Biochemist: What surface does this antibody Fv cover on its target, a helix-turn-helix protein from Alphaproteobacteria?

The target sequence is: MKTTTGSDDDFETMTPERFRLWRKALGLKQKDAADRLGLKKRMIQYYEKGDRDGRPVEIPKSVRLACFAISSGIDDFNGTGTVVAGAPGQPAPADREPETAGHD

The starting design is: VH: QVQLVQSGAEVKKPGASVKVSCKASGYTSTAAISHWVRQAPGQGLEWMGRIFTFINFMLYAPRLQDRVTMTRDTSTSTVYMELSSLRSEDTAVYYCARLDVTDKDDDDFPLYWGQGTTVTVSS VL: DVVMTQSPLSLPVTLGQPASISCKSSQSLLHSGGYNRLNWFQQRPGQSPRRLIYKASNRASGVPDRFSGSGSGTDFTLKISRVEAEDVGVYYCMQDYLTSSTFGQGTRLEIK

Folding the sequences together gives this model.
């Protein structure tokens, strides 16, 4: 099925290697990725290793969706139609006016 | 060493679509970012968009986002760019460029270019 | 969109003399890691572009050391210490700092 990415049978969740390559493709150091995702740097290290203290670590669905948003140039979302735009390879801006469709 | 070979020249009428292919040969890294860049006769370079082939994620230039689609076939190491609703202003040489993402600590990733594909849009 | 502005747009140079090309961006290209997301490309007549400089000042593999890049933030410069005949072509700066990349207009380098 070449017209559909990720059927239920073929879906492969984000692996540690894919997470690391995603970060590197965006030019983010581990600390930058942590800041953009609202996580501690140590959590990035666990995701990239796939392990914490001998136990498997999966990358949570919320983190995977956040990676997609960052790749799309979206830095934050306030629960309305307002988003904070940010370059994929830039640390989260400290304060920035949100973008909104057809407002103000 | 990587070589990018693009599909041959195309002549199209206004309103049609064109799909240009770019195939990587040689051994490449596991992850790549492919860009499409066009150049109208006598003009400068215009970035059209990029596809992160390893995650199938696309970003398009805002001017073109409603007409351009980029896809990939990982089994053949090929990326495609399709431009719809062609106009005479779309007459250009279309280049693909591939950045091989590696595990190195710096961003010194190899960048390869295709030979270009001439697309001519005339009635 | 980030606007990239090059000057001069035409640069006639005597063989063996230095050349300098300016590129200014409408927004800072400085990444928090302390480097700039600015590239320089060369396009020789009839050829595909090739990258000369990445991160504003790093020479790409295989590029002669007579090419150098400098600058930070919004102001960048490409220098050729001694122009050779094979340097004829068009030079572009390009930002890749945002979700969309943009090229400068290009600078045509010609031998007088």
């Amino acid at each position: 099925m070449k017209t559909t990415t990720g059927s239920d049978d073929d879906f492969e969740t984000m692996t540690p290697e894919r997470f690391r390559l995603w970060r590197k493709a965006l030019g983010l150091k581990q600390k930058d990725a942590a800041d953009r995702l609202g996580l501690k740097k140590r959590m990035i290290q666990y995701y990239e290793k796939g392990d914490r203290d001998g136990r498997p670590v999966e990358i949570p669905k919320s983190v995977r969706l956040a990676c997609f948003a960052i790749s799309s140039g979206i830095d934050d979302f306030n629960g309305t139609g307002t988003v904070v735009a940010g370059a994929p390879g830039q640390p989260a801006p400290a304060d920035r006016e949100p973008e909104t469709a057809g407002h103000d | 060493q990587v070589q990018l070979v693009q599909s041959g020249a195309e002549v199209k009428k206004p309103g049609a679509s064109v799909k240009v292919s770019c195939k990587a040969s040689g051994y490449t890294s596991t992850a790549a970012i492919s860009h499409w860049v066009r150049q109208a006769p006598g003009q400068g370079l215009e970035w059209m968009g990029r596809i992160f082939t390893f995650i199938n994620f696309m970003l398009y230039a805002p001017r073109l986002q409603d007409r351009v689609t980029m896809t990939r076939d990982t089994s053949t190491s090929t990326v495609y760019m399709e431009l719809s609703s062609l106009r005479s202003e779309d007459t250009a040489v279309y280049y693909c460029a591939r950045l091989d993402v590696t595990d190195k600590d710096d961003d010194d990733f190899p960048l390869y270019w295709g030979q270009g594909t001439t697309v001519t849009v005339s009635s | 969109d980030v606007v990239m502005t090059q000057s001069p747009l035409s640069l006639p140079v005597t063989l063996g003399q230095p050349a300098s090309i300016s590129c200014k961006s409408s927004q800072s290209l400085l990444h928090s890691g302390g480097y700039n997301r600015l590239n320089w490309f060369q396009q020789r007549p009839g050829q595909s572009p090739r990258r000369l400089i990445y991160k504003a000042s790093n020479r790409a593999s295989g590029v002669p050391d007579r090419f150098s890049g400098s600058g930070s933030g919004t102001d960048f410069t490409l220098k050729i210490s001694r122009v050779e005949a094979e340097d004829v072509g068009v030079y572009y700066c390009m930002q890749d700092y945002l979700t969309s990349s943009t090229f400068g207009q290009g600078t045509r380098l010609e031998i007088k």

Structural biologist: It covers one face of a helix, the turn after it, part of another helix and some of the tail. All structures and outcomes here are computed, and none is measured. Numbering runs sequentially along each chain. Binder residues carry VH or VL, and the rest are the target's.

Biochemist: In the first round, is complex formation favoured or disfavoured by VH F109->E / VL L98->W?

Structural biologist: Disfavoured, by prediction. Originally VH F109 grazes K24 and VL L98 rests against A87. The variant cannot be placed reliably, so its contacts offer no explanation.

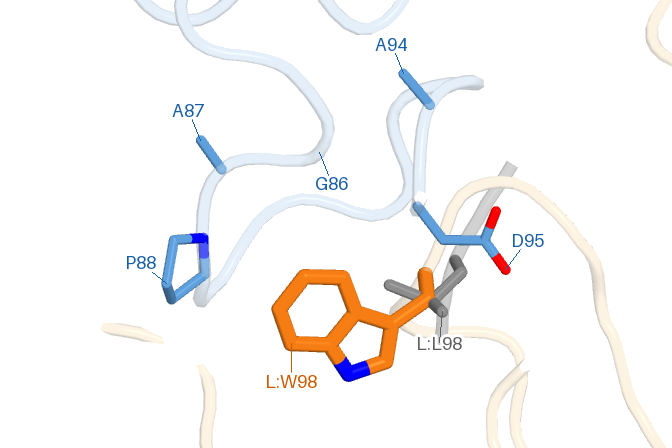
VL L98->W near target G86, A87 and P88, with the old side chain gray, the new one orange and target residues blue. Only one of the repeated predictions is pictured each time, with dashes for its possible hydrogen bonds; the discussion ignores those that don't recur across predictions.

Biochemist: Does VL H31->K improve binding, or is it a liability?

Structural biologist: It's a predicted liability. The histidine, in CDR-L1, hydrogen-bonds to the G89 backbone. A long, flexible lysine may not reproduce that geometry, though its position is uncertain.

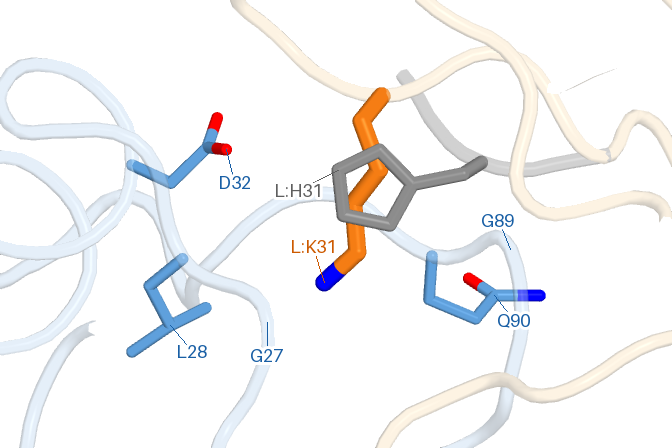
VL H31->K near target D32, G89 and Q90.

Biochemist: How's binding affected by VH I33->L / VH V101->Y?

Structural biologist: Negatively, in the model. Both original side chains pack against A25 on the helix. Tyrosine may be too bulky there, but no dependable pose emerges, and either replacement could be responsible.

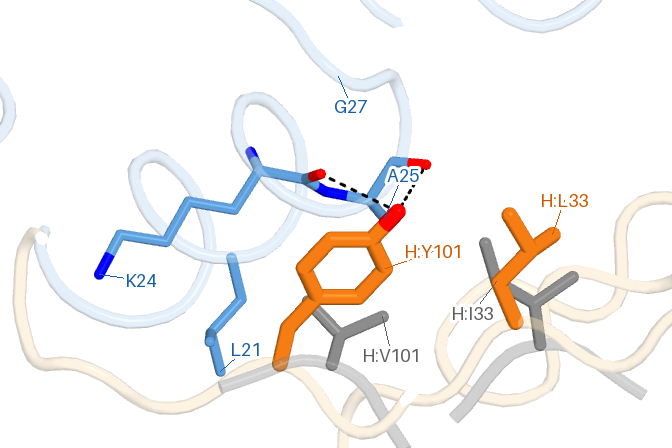
VH I33->L / VH V101->Y near target L21, K24 and A25.

Biochemist: VH F52->I: keep or toss, binding-wise?

Structural biologist: Either. Predicted binding is about the same, so the start remains the best design so far. This CDR-H2 phenylalanine touches A25 and L26, while isoleucine reaches only A25, suggesting the ring is dispensable.

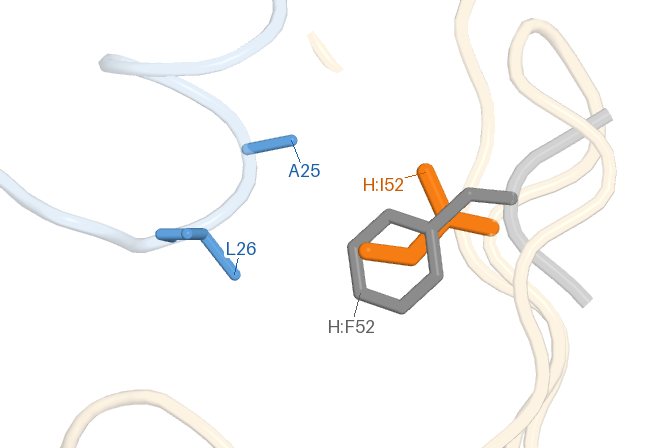
VH F52->I beside target A25 and L26.

Biochemist: With VH I33->F / VH F52->L, should we expect the binder to improve?

Structural biologist: No, expect a decline. Both original residues meet A25, and moving the ring between positions may spoil their fit around its methyl group. The new contacts are too uncertain to confirm that.

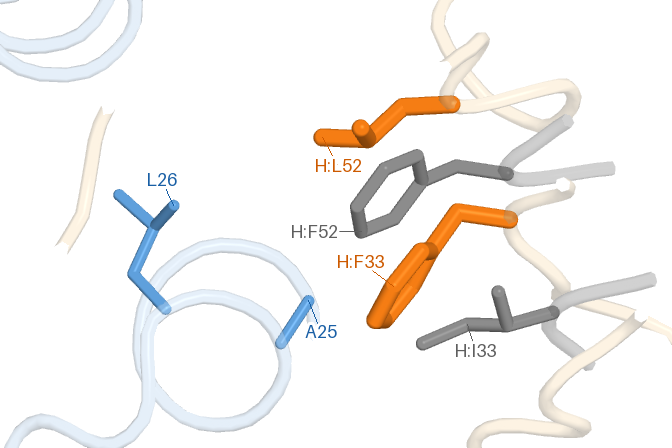
VH I33->F / VH F52->L beside target A25 and L26.

Biochemist: Does VH N56->V / VH D107->G / VL S32->D / VL G33->E loosen the hold on the target?

Structural biologist: Yes, the predicted hold is reduced. Beforehand, VH N56 brushes T5, VH D107 has no lasting partner, VL S32 packs against P91 and VL G33 skims K29. Without a trustworthy pose afterwards, the cause stays open.

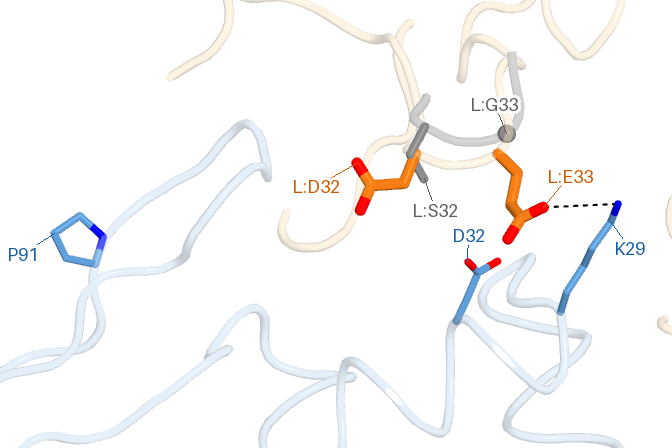
VL S32->D / VL G33->E near target K29, D32 and P91.

Biochemist: Is complex formation favoured or disfavoured by VH D103->Q / VL S32->R?

Structural biologist: Disfavoured, the model says. VH D103 in CDR-H3 forms a salt bridge with R20, which neutral glutamine cannot do, and arginine adds bulk where VL S32 meets P91. Either might matter, but the variant's placement is unresolved.

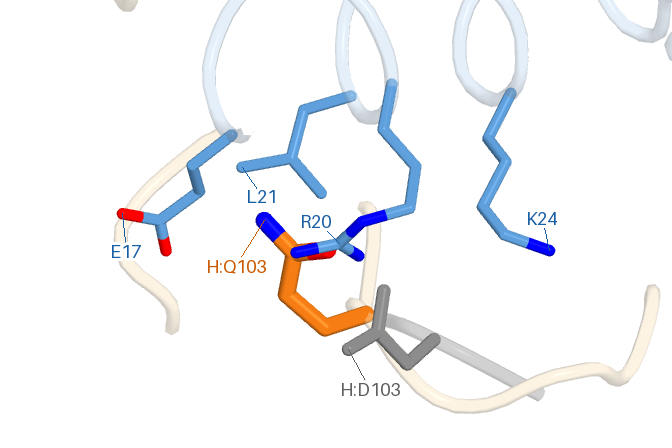
VH D103->Q near target E17 and R20, with the variant laid onto the earlier design's pose.

Biochemist: Does VH F52->I / VH M58->V / VL Y35->Q / VL R37->F improve binding, or is it a liability?

Structural biologist: It improves predicted binding, and all four carry forward in the best design so far. VH I52 keeps A25 but loses L26. Where VH M58 has no stable contact, valine packs against Q90 and A92 and forms a backbone hydrogen bond with Q90. The pose shifts, with VH N56 pairing backbones with A92 and VH F57 reaching Q90.

VL Y35 and VL R37 give up hydrogen bonds to the G27 and L26 backbones, while VL Q35 lies against K29 and VL F37 against G27. Valine suits an extended backbone and may help CDR-H2 pair with the tail, but its contribution isn't isolated.

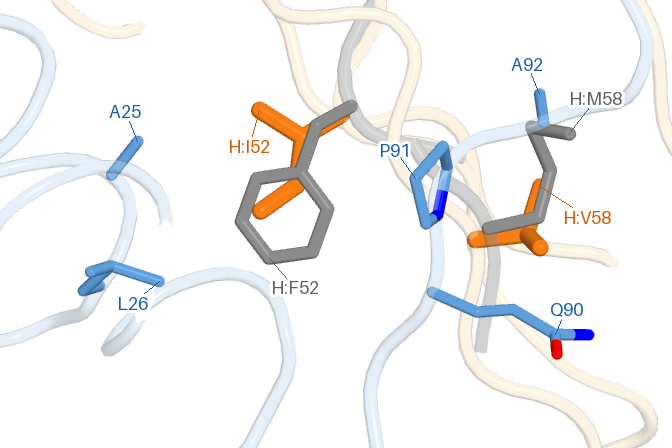
VH F52->I / VH M58->V near target A25, L26, Q90 and A92, with the old binder laid onto the new pose.

Biochemist: From there, how's binding affected by VH I52->V / VH F54->L / VH V101->I / VL F37->T?

Structural biologist: Negatively, by prediction. VH F54 spans L21, W22 and A25, while VH I52 meets A25, VH V101 meets K24 and VL F37 meets G27. Shrinking three of these side chains may thin the packing, though there is no credible new pose to check.

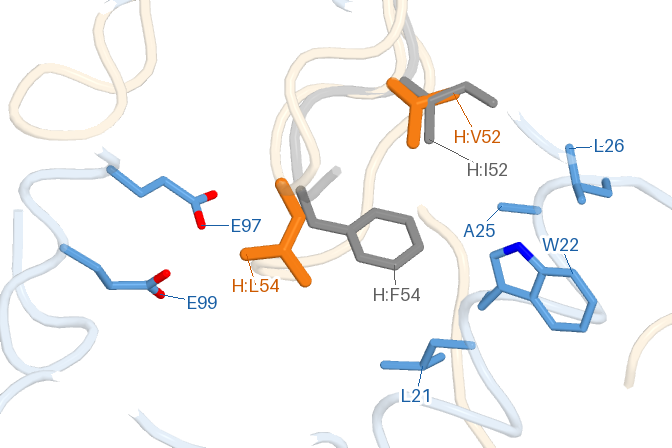
VH I52->V / VH F54->L near target L21, W22 and A25, with the variant laid onto the earlier design's pose.

Biochemist: VH A31->I / VH V101->L / VL G33->Y / VL Q35->E: keep or toss?

Structural biologist: Toss; predicted binding worsens sharply. VH A31 and VH V101 sit against L21 and K24, VL G33 bonds through its backbone to D32, and VL Q35 touches K29. Three residues grow, so crowding is plausible, but the model settles on no clear arrangement.

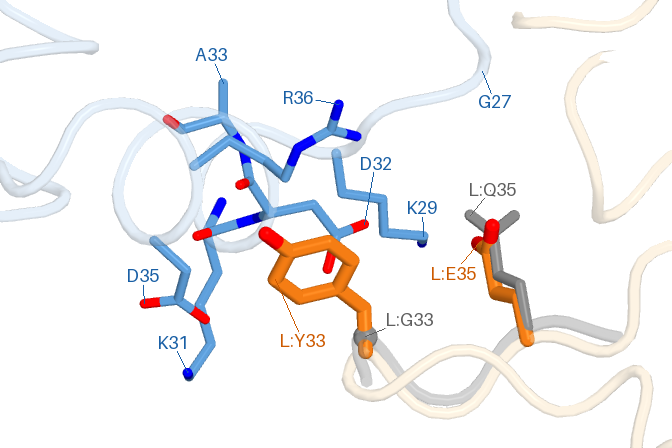
VL G33->Y / VL Q35->E near target K29 and D32, with the variant laid onto the earlier design's pose.

Biochemist: If we introduce VL Y97->Q, should we expect improvement?

Structural biologist: No, expect no meaningful change. Neither residue at this CDR-L3 position engages the target consistently in this design. VL T99 picks up G86 without evident benefit, and the tyrosine stays.

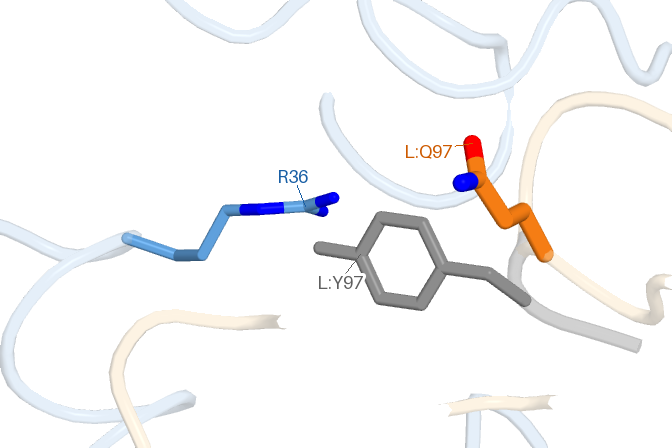
VL Y97->Q with target R36.

Biochemist: Does VH A31->L / VH V101->I reduce how well the binder holds on?

Structural biologist: Yes, the computed hold is greatly reduced. Alanine and valine already reach L21 and K24, so larger side chains may push the helix away. Both rounds that enlarge this pair fare very badly, although neither yields reliable contacts.

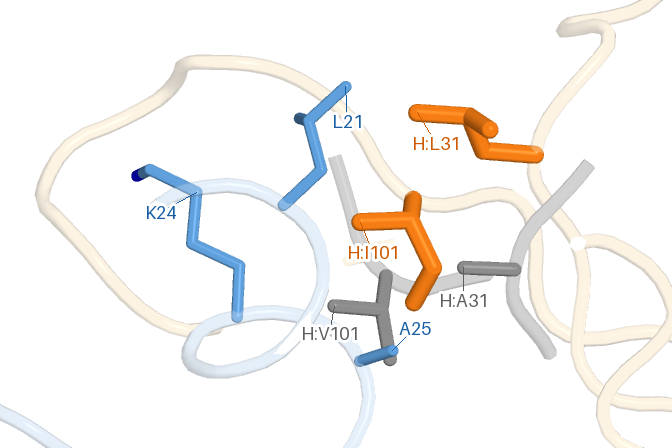
VH A31->L / VH V101->I beside target L21, K24 and A25.

Biochemist: Is complex formation favoured or disfavoured by VH T102->S?

Structural biologist: Neither; predicted formation is essentially unaffected, and threonine stays. Both residues only skim L21 and K24. The pose shifts, gaining hydrogen bonds from VH R50 to the S71 backbone and from VL K55 to the G27 backbone, while VH N56 and VH F57 lose tail contacts. Those changes may cancel.

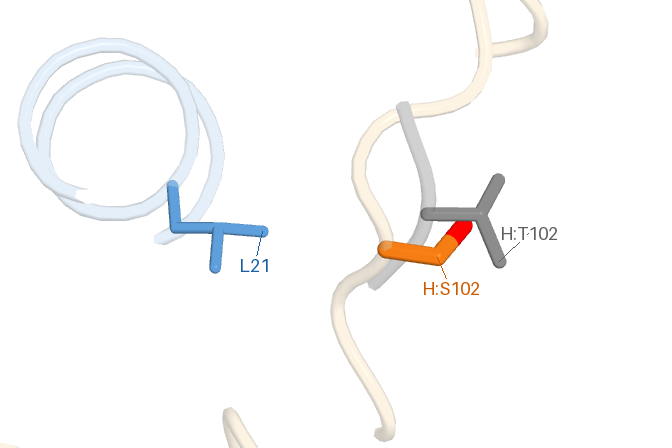
VH T102->S beside target L21.

Biochemist: Does VL Q35->D / VL F37->R help binding, or is it a liability?

Structural biologist: It helps in the model, giving a new best design so far. VL D35 keeps the packing against K29 and adds a salt bridge to it. VL R37, the starting residue again, only grazes G27, where phenylalanine packs. Nearby, the backbones of VL S32 and VL G33 gain hydrogen bonds to D32 and K29. Charge pairing is a plausible cause, but the replacements aren't separated.

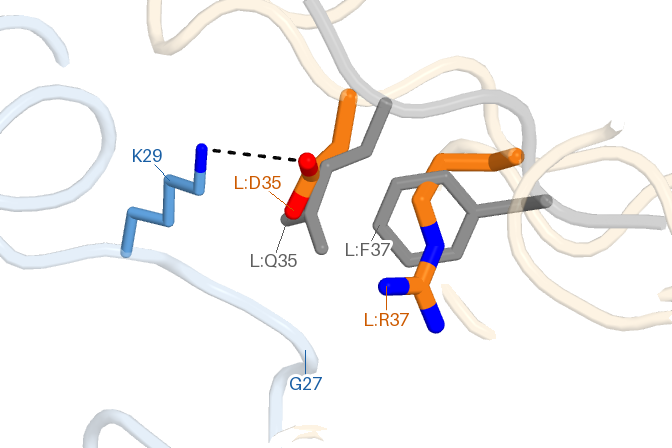
VL Q35->D / VL F37->R beside target G27 and K29.

Biochemist: How's binding affected by VH D103->V / VL S32->R?

Structural biologist: Negatively, as computed. Valine removes a negative charge near E17, packs against E17 and L21, and makes a backbone hydrogen bond with R20. But VL S32 hydrogen-bonds to D32 and D35, whereas arginine hardly reaches them despite its complementary charge. VL H31 loses its packing against D32, and VL G33 its bonds to K29 and D32. Losing that network may outweigh anything valine offers.

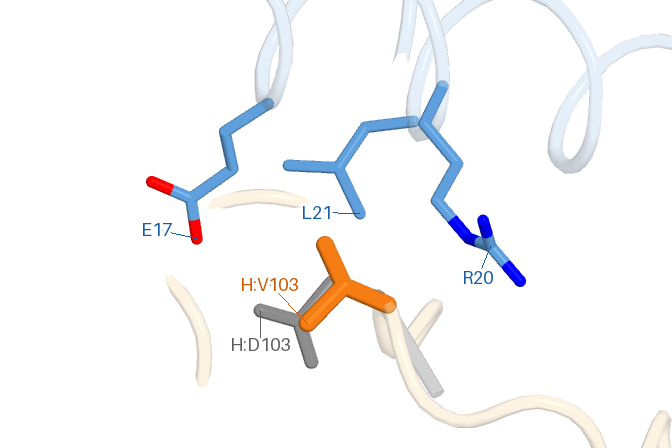
VH D103->V beside target E17, R20 and L21.

Biochemist: VH F57->A: keep or toss, binding-wise?

Structural biologist: Keep; predicted binding improves greatly, making this the best design so far. Phenylalanine contacts F68, S71, S72, Q90 and P91, while alanine retains only F68 and S71. The pose shifts, and VH R50 gains a hydrogen bond to the S71 backbone. That bond also appears with VH T102->S without benefit, so the likelier explanation is that removing the ring lets CDR-H2 sit better against this helix.

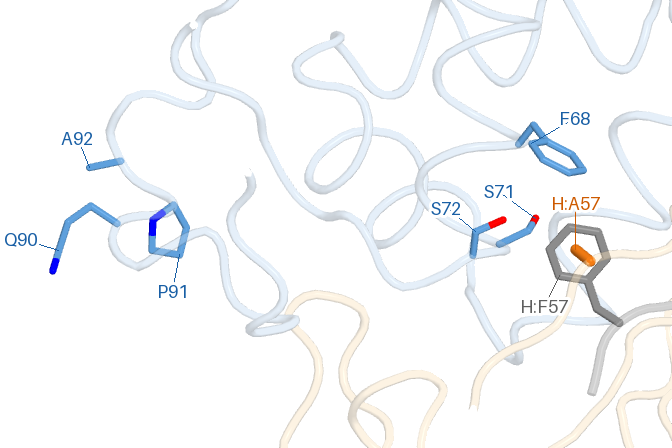
VH F57->A near target F68, S71, S72 and Q90.

Biochemist: Should we expect improvement from VH A31->M / VH I33->E?

Structural biologist: No, expect a decline. In CDR-H1, methionine still meets L21 as alanine does, but glutamate all but loses isoleucine's contact with A25. A carboxylate beside that nonpolar patch is probably costly, though methionine may contribute.

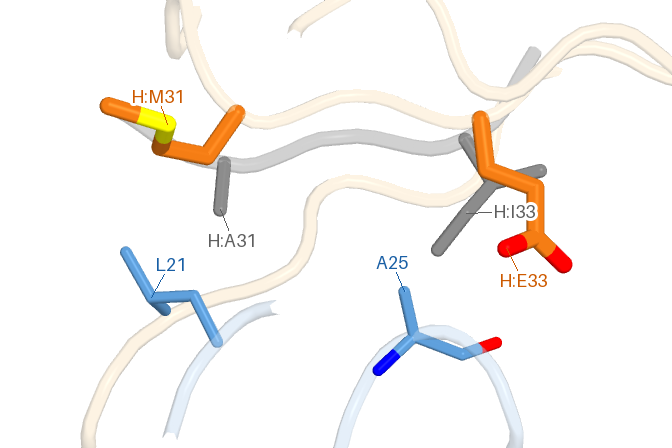
VH A31->M / VH I33->E beside target L21 and A25.

Biochemist: Does VH T102->V / VL D35->Y / VL R37->N / VL Y97->L weaken the hold?

Structural biologist: Yes, the modelled hold is weaker. VL Y35 still lies against K29 and hydrogen-bonds to D32 and the G27 backbone, but the salt bridge is gone. VL N37 loses arginine's packing and hydrogen bond, both present at G27 in the best design so far. VH V102 remains marginal and VL L97 unengaged.

As the pose shifts, VH I55 gains W22 and F68, VL L98 takes over L26 from VL T99, and VH D107 loses a salt bridge with K24. The added packing apparently fails to repay the lost polar contacts.

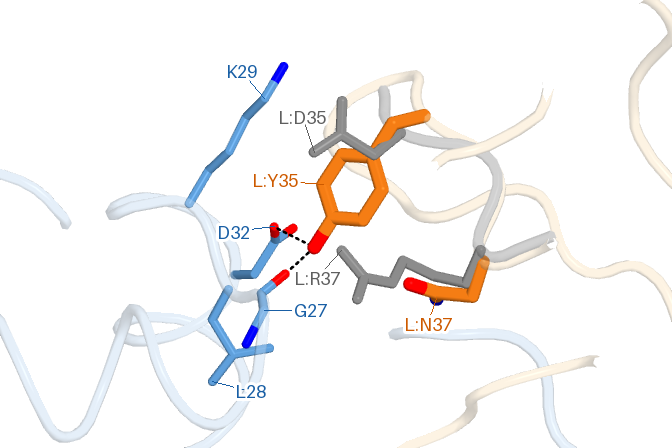
VL D35->Y / VL R37->N near target G27, K29 and D32, with the old binder laid onto the new pose.

Biochemist: Which design ranks highest overall?

Structural biologist: The one carrying VH F52->I / VH F57->A / VH M58->V / VL Y35->D. It is predicted to bind far better than the start, with a confidently modelled interface.

Its sequence is: VH: QVQLVQSGAEVKKPGASVKVSCKASGYTSTAAISHWVRQAPGQGLEWMGRIITFINAVLYAPRLQDRVTMTRDTSTSTVYMELSSLRSEDTAVYYCARLDVTDKDDDDFPLYWGQGTTVTVSS VL: DVVMTQSPLSLPVTLGQPASISCKSSQSLLHSGGDNRLNWFQQRPGQSPRRLIYKASNRASGVPDRFSGSGSGTDFTLKISRVEAEDVGVYYCMQDYLTSSTFGQGTRLEIK

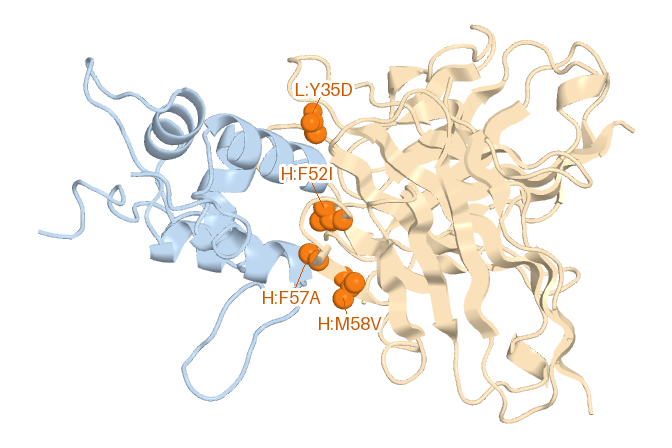
The whole final complex, with the target pale blue, the binder pale orange and side chains that differ from the start as orange spheres.

Biochemist: So what does this target want from a binder?

Structural biologist: The predictions favour nonpolar cover for L21, A25 and the stem of K24, from small VH A31, branched VH I33 and VH V101, and aromatic VH F54 and VH F109. Around that patch, they favour aspartates facing positive charges: VH D103 at R20, VH D107 at K24 and VL D35 at K29. Small VL S32 and VL G33 supply hydrogen bonds around D32, and VL R37 bonds to the turn at G27. The clearest single preference is alanine over phenylalanine at VH 57, opposite F68 and S71.

They argue against lysine at VL 31 in the starting design. From combined replacements only, they also argue against enlarging VH A31 and VH V101 together, putting charge at VH 33 or VL 32, and giving up VL D35 and VL R37 together.